The binder covered a surface where a helix, neighbouring strands and a loop presented hydrophobic side chains among charged ones. This surface belonged to a peptidase C1A papain C-terminal domain-containing protein from mosquitoes (Culicidae), and the binder was a 70-residue minibinder. All structures and binding effects described here were computed, and none was measured at the bench.

Target sequence: LFQAGTCRFNPDLAICNISDWGILPKKEDALAFAVWKIGPVAVSLNAEPKSFQLYQSGIYDSADCDSSKLNHAVLVVGYTPTYWIIKNWWGTWGENGYMRIVRGKNMCGIANYAAYCTIK

Starting binder: MTITPSYYRSGNRYMFELVVTYDDGSTAEMLALAEVDDDGDIHVDRNPEDTNETVSDERLSAVVKDALRQ

Predicted complex (target, then binder):
């Protein structure tokens, strides 16, 4: 499984001291800005819905994903104006381990606890 | 107009939330990212998705730098 915490490396390979994490405002626009300028951002989200766990392809947009429950960590690695690209740790789940998830609705609470690694 | 900064700090980086208040009392929000390099110089980026043209890059940088100097 992936060790979280990268400042500018491939998220699968990086280790970062716990004191080196930075927290973002709870806004999807701030998350996009951070991904654009800094690089991949670790987020917590709700991965409990079966629709999430059984996701295969496409842009995930599900009303049953309660944004107040944060139970899983993934890495946001990219975006467009309308969706996020996340990297998960469940093997070939989804789009070869990735998910496209709708942007603009705080889907699954994606912007509620976003963190990135800072350089000492 | 007036620009009211606030920020979240993480190490050498500061994510700014800026509230722009215009003379008619209306407001707009902007984001900026400041990074302090090893020499102590402050580098300011405007959110690339921001379309607000009422705040120049020079004004934005000045507000951010002033806020970090206290």
């Amino acid at each position: 499984l992936f060790q979280a915490g990268t400042c500018r490396f491939n998220p699968d390979l990086a280790i970062c001291n716990i004191s080196d994490w930075g927290i973002l405002p709870k806004k999807e626009d701030a998350l996009a800005f951070a991904v654009w300028k800094i690089g991949p951002v670790a987020v917590s989200l709700n991965a409990e819905p079966k629709s999430f766990q059984l996701y295969q392809s496409g842009i995930y947009d599900s009303a049953d994903c309660d944004s107040s429950k944060l139970n899983h960590a993934v890495l946001v690695v990219g975006y467009t104006p309308t969706y996020w690209i996340i990297k998960n740790w469940w093997g070939t789940w989804g789009e070869n381990g990735y998910m496209r998830i709708v942007r603009g609705k705080n889907m699954c609470g994606i912007a509620n606890y976003a963190a990135y690694c800072t350089i000492k | 107009m007036t620009i009211t900064p606030s920020y979240y700090r993480s190490g050498n980086r500061y994510m700014f939330e800026l509230v722009v208040t215009y003379d008619d009392g209306s407001t707009a929000e902007m984001l900026a990212l400041a990074e302090v390099d090893d020499d102590g110089d402050i580098h300011v980026d405007r959110n690339p998705e921001d379309t607000n043209e009422t705040v120049s890059d020079e004004r934005l940088s000045a507000v951010v730098k002033d806020a970090l100097r206290q």

The target's helix carried D29, A30, F33, W36, K37 and I38. Its loop supplied L24, P25 and K27, and its strands D20 to I23 and Y116. The binder met them with four strands and their loops.

## Variant 1: L31→E, A32→M, P48→L

Binder L31 had rested on target D29, A30 and F33, A32 had grazed F33, and P48 had lain against F33 and W36. The variant's affinity was estimated to be far below the starting design's. No reliable pose emerged. A carboxylate beside target F33 may have been costly, but no edit was isolated.

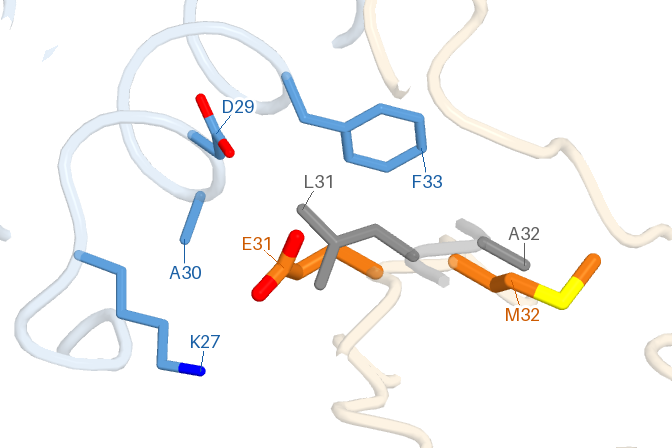
L31→E and A32→M near target D29, A30 and F33, with old side chains gray, new ones orange and target residues blue. Here and below, any dashes link polar atoms that lie close in one sampled model; the discussion ignores those that don't recur across predictions.

## Variant 2: Y8→V, S10→T, P48→I

On the binder's first strand, Y8 had touched target P25, and S10 target G22 and Y116; P48 had met target F33 and W36. Predicted affinity after these edits was greatly reduced. The binder could not be placed with confidence, so no contacts explained the loss.

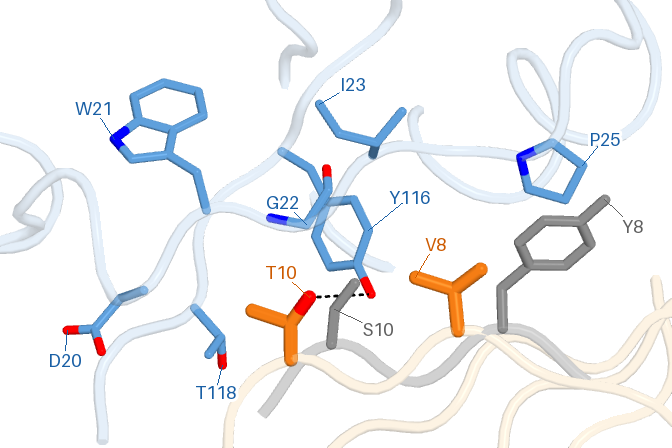
S10→T and Y8→V near target G22, P25 and Y116.

## Variant 3: Y8→E, S10→F, R13→Y

The same two first-strand residues changed along with binder R13, which had leaned on target I38 and Y116. Together the edits were predicted to make the binder bind better, and all three were carried forward. F10 reached target G22, L24, I38 and Y116, with a backbone hydrogen bond to Y116. Y13 covered target K37 and I38, while E8 only skimmed I23 and P25. The new rings plausibly buried more hydrophobic surface, though the credit could not be divided.

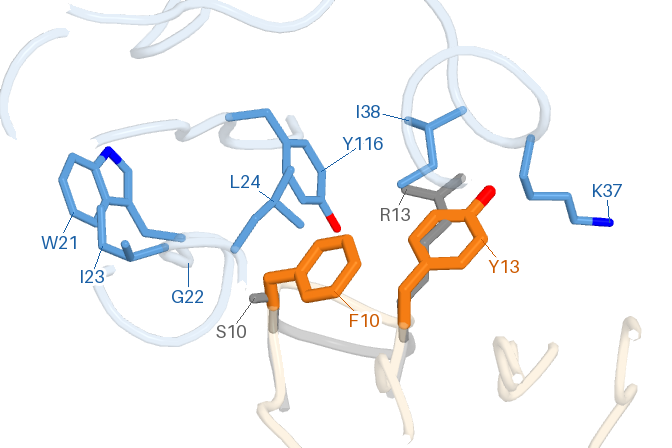
S10→F and R13→Y near target L24, K37, I38 and Y116.

## Variant 4: N47→D

The binder's loop residue N47 had sat against target F33. Computed affinity improved over the best design so far, and the edit was kept. D47 held the same contact, while binder E8 and F10 settled on target P25 and binder N12 gained a hydrogen bond to target D20. The benefit may have come from this reseating, since the local contact did not explain it.

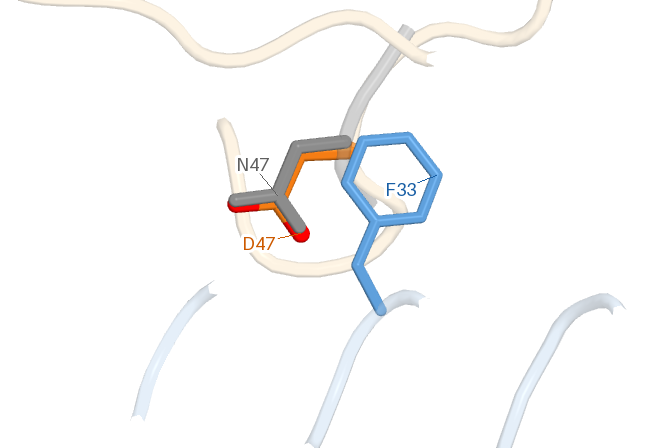
N47→D beside target F33.

## Variant 5: F10→Q, D45→R, R46→E

Binder F10 had covered target I23, L24, P25 and Y116. D45 had formed a salt bridge with target K37 and touched F33 and W36, which binder R46 only brushed. The modelled association was far weaker than in the best design so far, and no dependable pose was found. Losing the ring and facing K37 with a like charge were both plausible causes.

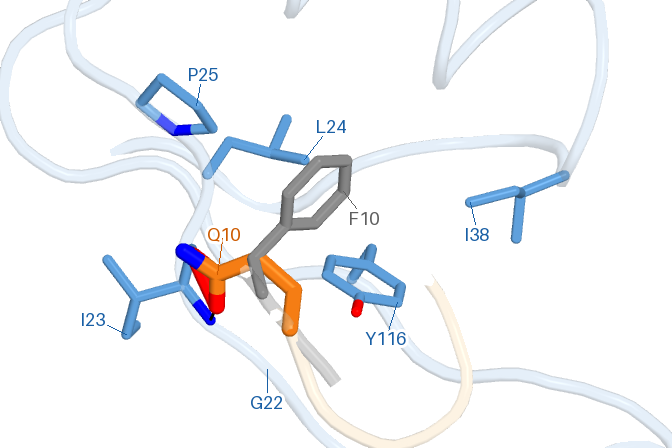
F10→Q near target I23, L24, P25 and Y116.

## Variant 6: R46→E

Here binder R46, at the fringe of target F33 and W36, was edited alone. Predicted binding was essentially unaffected, and the edit was not kept. E46 scarcely reached F33, suggesting that the previous loss came mainly from F10→Q, D45→R or both.

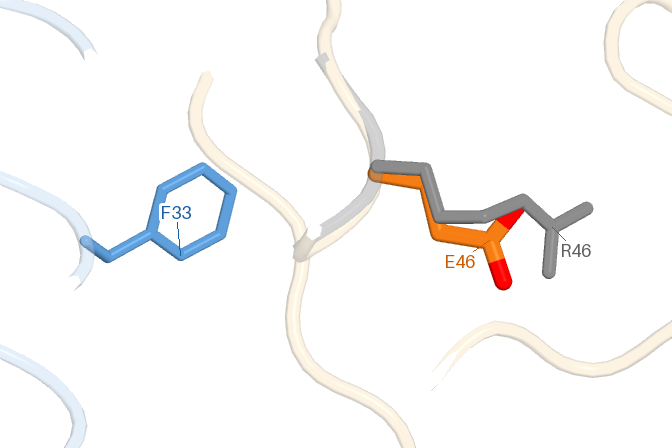
R46→E beside target F33.

## Variant 7: E8→N

Binder E8 had rested on target P25. The variant's affinity was estimated to be far lower than that of the best design so far. N8 only grazed target I23 and P25, binder F10 traded target P25 for I38, and binder N12 lost target D20. The negative charge may have helped position this edge of the binder, perhaps through attraction to target K27.

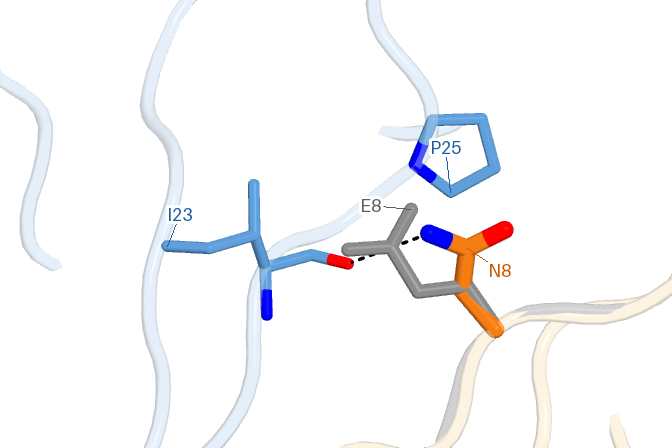
E8→N near target I23 and P25, with the old binder laid onto the new pose.

## Variant 8: E17→W

Binder E17 had formed a salt bridge with target K27. Computed affinity after the edit was about unchanged, and glutamate stayed. W17 lay against target P25 and K27, while binder M15 lost P25. The added packing apparently just offset what was given up.

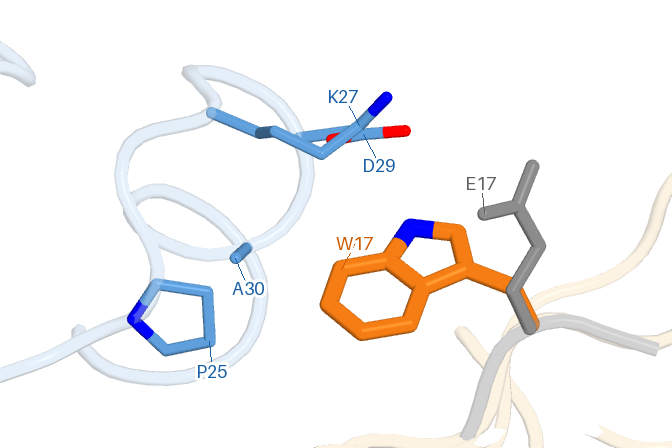
E17→W near target P25 and K27.

## Variant 9: P48→V

Binder P48 had spanned target F33 and W36. The edit was predicted to make the design bind far worse. V48 kept only W36, which binder D45 no longer touched. Proline's rigid ring probably both shaped the loop and fitted the two aromatic side chains, so its removal may also have hurt variants 1 and 2.

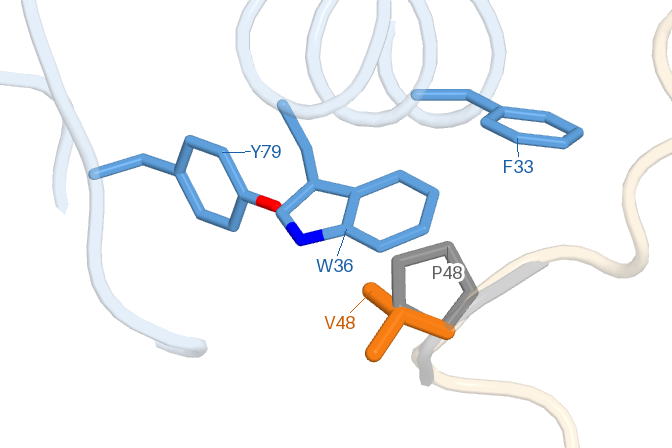
P48→V near target F33, W36 and Y79.

## Variant 10: M15→F

On the binder's second strand, M15 had touched target P25, A30 and F33. Predicted affinity rose above the best design so far, and the edit was carried forward. F15 kept those partners and added target D29, although binder D45 lost F33. A broad, rigid ring likely filled the space between the target's loop and helix better than flexible methionine.

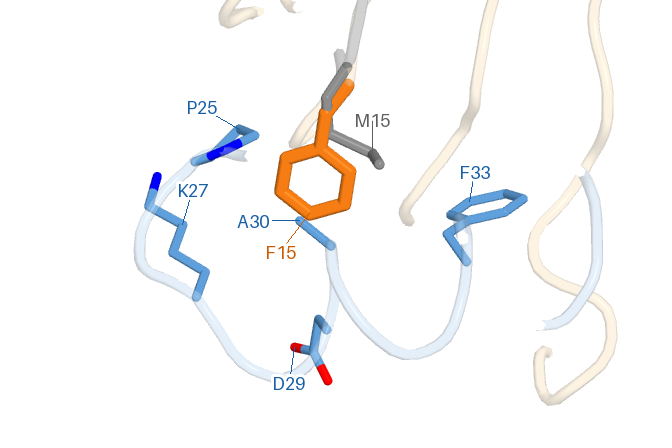
M15→F near target P25, D29, A30 and F33.

## Variant 11: R46→M

Binder R46 had made only glancing contact with target F33 and W36. In this variant, the modelled association was weaker than in the best design so far. M46 stayed at the margin of F33, and binder E17 lost its packing against target K27. Since glutamate had been tolerated here, loss of positive charge was an unlikely explanation, and the cause remained unclear.

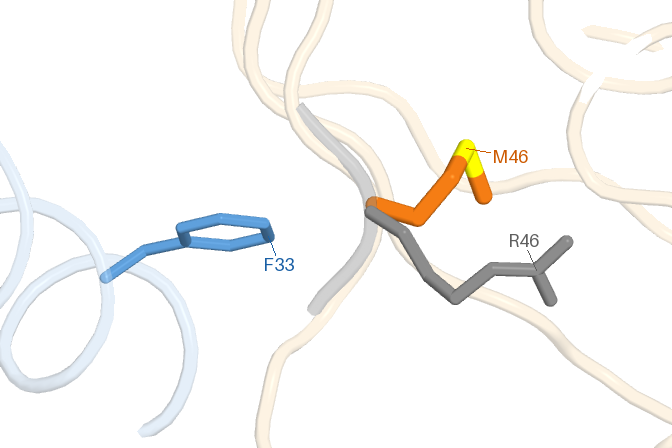
R46→M beside target F33.

## Variant 12: L33→F

Binder L33, on the third strand, had nestled against target F33 and K37. Predicted binding was diminished by the edit. The new ring kept both partners, but binder F15 left target P25, and binder N12 lost its backbone hydrogen bond to target Y116. The extra bulk may have displaced the neighbouring strand.

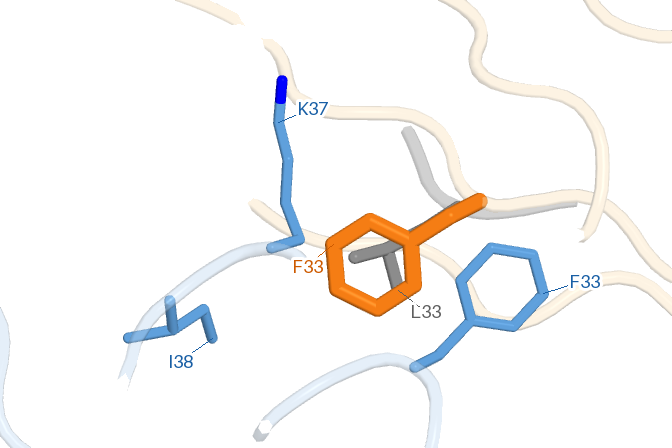
Binder L33→F near target F33, K37 and I38.

## Variant 13: L33→V

The same leucine, against target F33 and K37, was exchanged for a smaller residue. Affinity was estimated to be far below that of the best design so far. V33 still touched both, but binder F10 moved from target P25 toward G22, I38 and A115, and binder N12 lost target D20. Taken with the phenylalanine result, this suggested that leucine's size and shape set the spacing between sheet and helix.

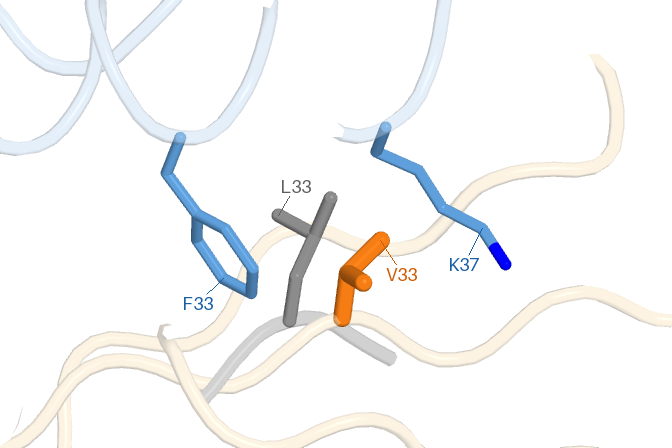
Binder L33→V near target F33 and K37.

## Variant 14: F10→H, L31→I, D47→S

Binder F10 had covered target L24, P25 and Y116, L31 target D29 and F33, and D47 target F33. Computed affinity after the edits was sharply reduced. H10 hydrogen-bonded to the backbone of target I23 and made a backbone hydrogen bond to Y116, but no longer packed against it. I31 and S47 kept their partners, while binder N12 lost target D20. A more polar ring may have suited this patch poorly, though any of the edits could have contributed.

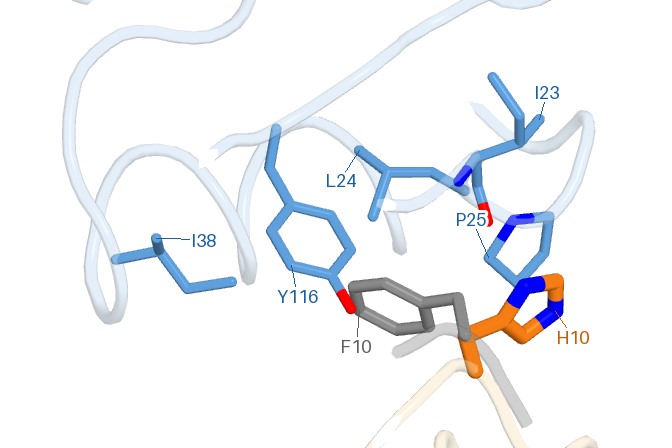
F10→H near target I23, L24, P25 and Y116.

## Variant 15: E35→F

Binder E35 had hardly reached target K37. With the edit, the design was expected to bind about as before, and glutamate stayed. F35 merely brushed target D20, so its ring presumably found little surface to bury.

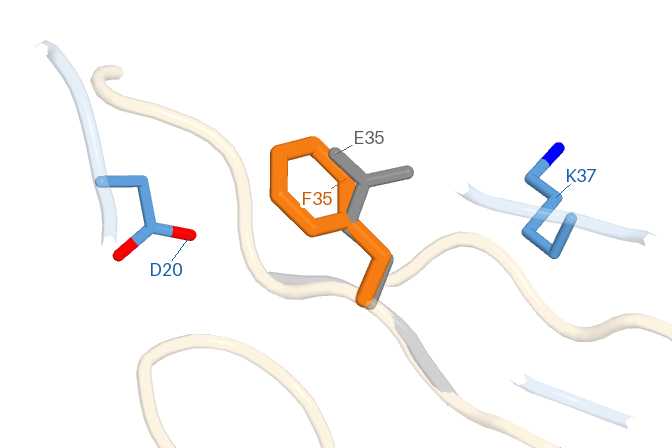
E35→F near target D20 and K37.

## Variant 16: G11→D, A32→L, L33→E

Binder G11 had skirted target D20, W21, G22 and Y116, A32 had grazed target F33, and L33 had pressed on target F33 and K37. Predicted affinity fell far below the best design so far, with no trustworthy pose. Repulsion from target D20 or burial of a charge against F33 could have been responsible, but neither was isolated.

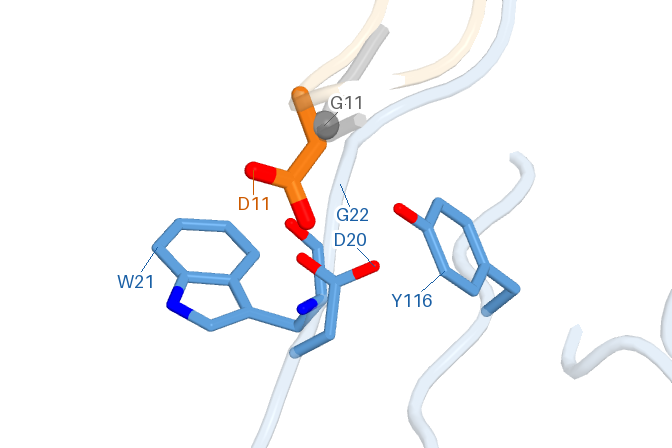
G11→D near target D20, W21, G22 and Y116, with the variant laid onto the earlier design's pose.

## What the target wanted from a binder

The best design overall was variant 10, carrying Y8→E, S10→F, R13→Y, M15→F and N47→D. It was predicted to bind far better than the start, with a confidently modelled interface.

Final binder: MTITPSYERFGNYYFFELVVTYDDGSTAEMLALAEVDDDGDIHVDRDPEDTNETVSDERLSAVVKDALRQ

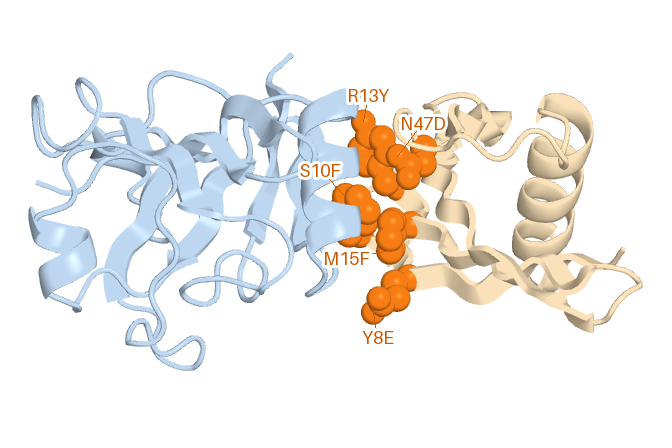
The final complex, with the target pale blue, the binder pale orange and side chains that differ from the start as orange spheres.

The predictions favored a fitted hydrophobic centre. Binder F15 bridged target P25 and the helix, while F10 and Y13, introduced together, covered target L24, P25, I38 and Y116. Around target F33, they favored leucine at binder position 33 and proline at 48, with L31 alongside. At the rim, they favored acidic binder residues: D47 in the loop, E8 and E17 facing target K27, D45 facing K37, and E49 facing R103. Of these, E17 could give way to tryptophan, and E49 was never varied.

The predictions disfavored resizing binder L33, replacing P48, and the edits E8→N and R46→M. Combined edits argued less directly against polar residues at binder positions 10, 31 and 33, and against a positive charge at 45. Several large predicted losses also broke the hydrogen bond from binder N12 to target D20, even when the edited residue lay elsewhere, which made it a contact worth preserving.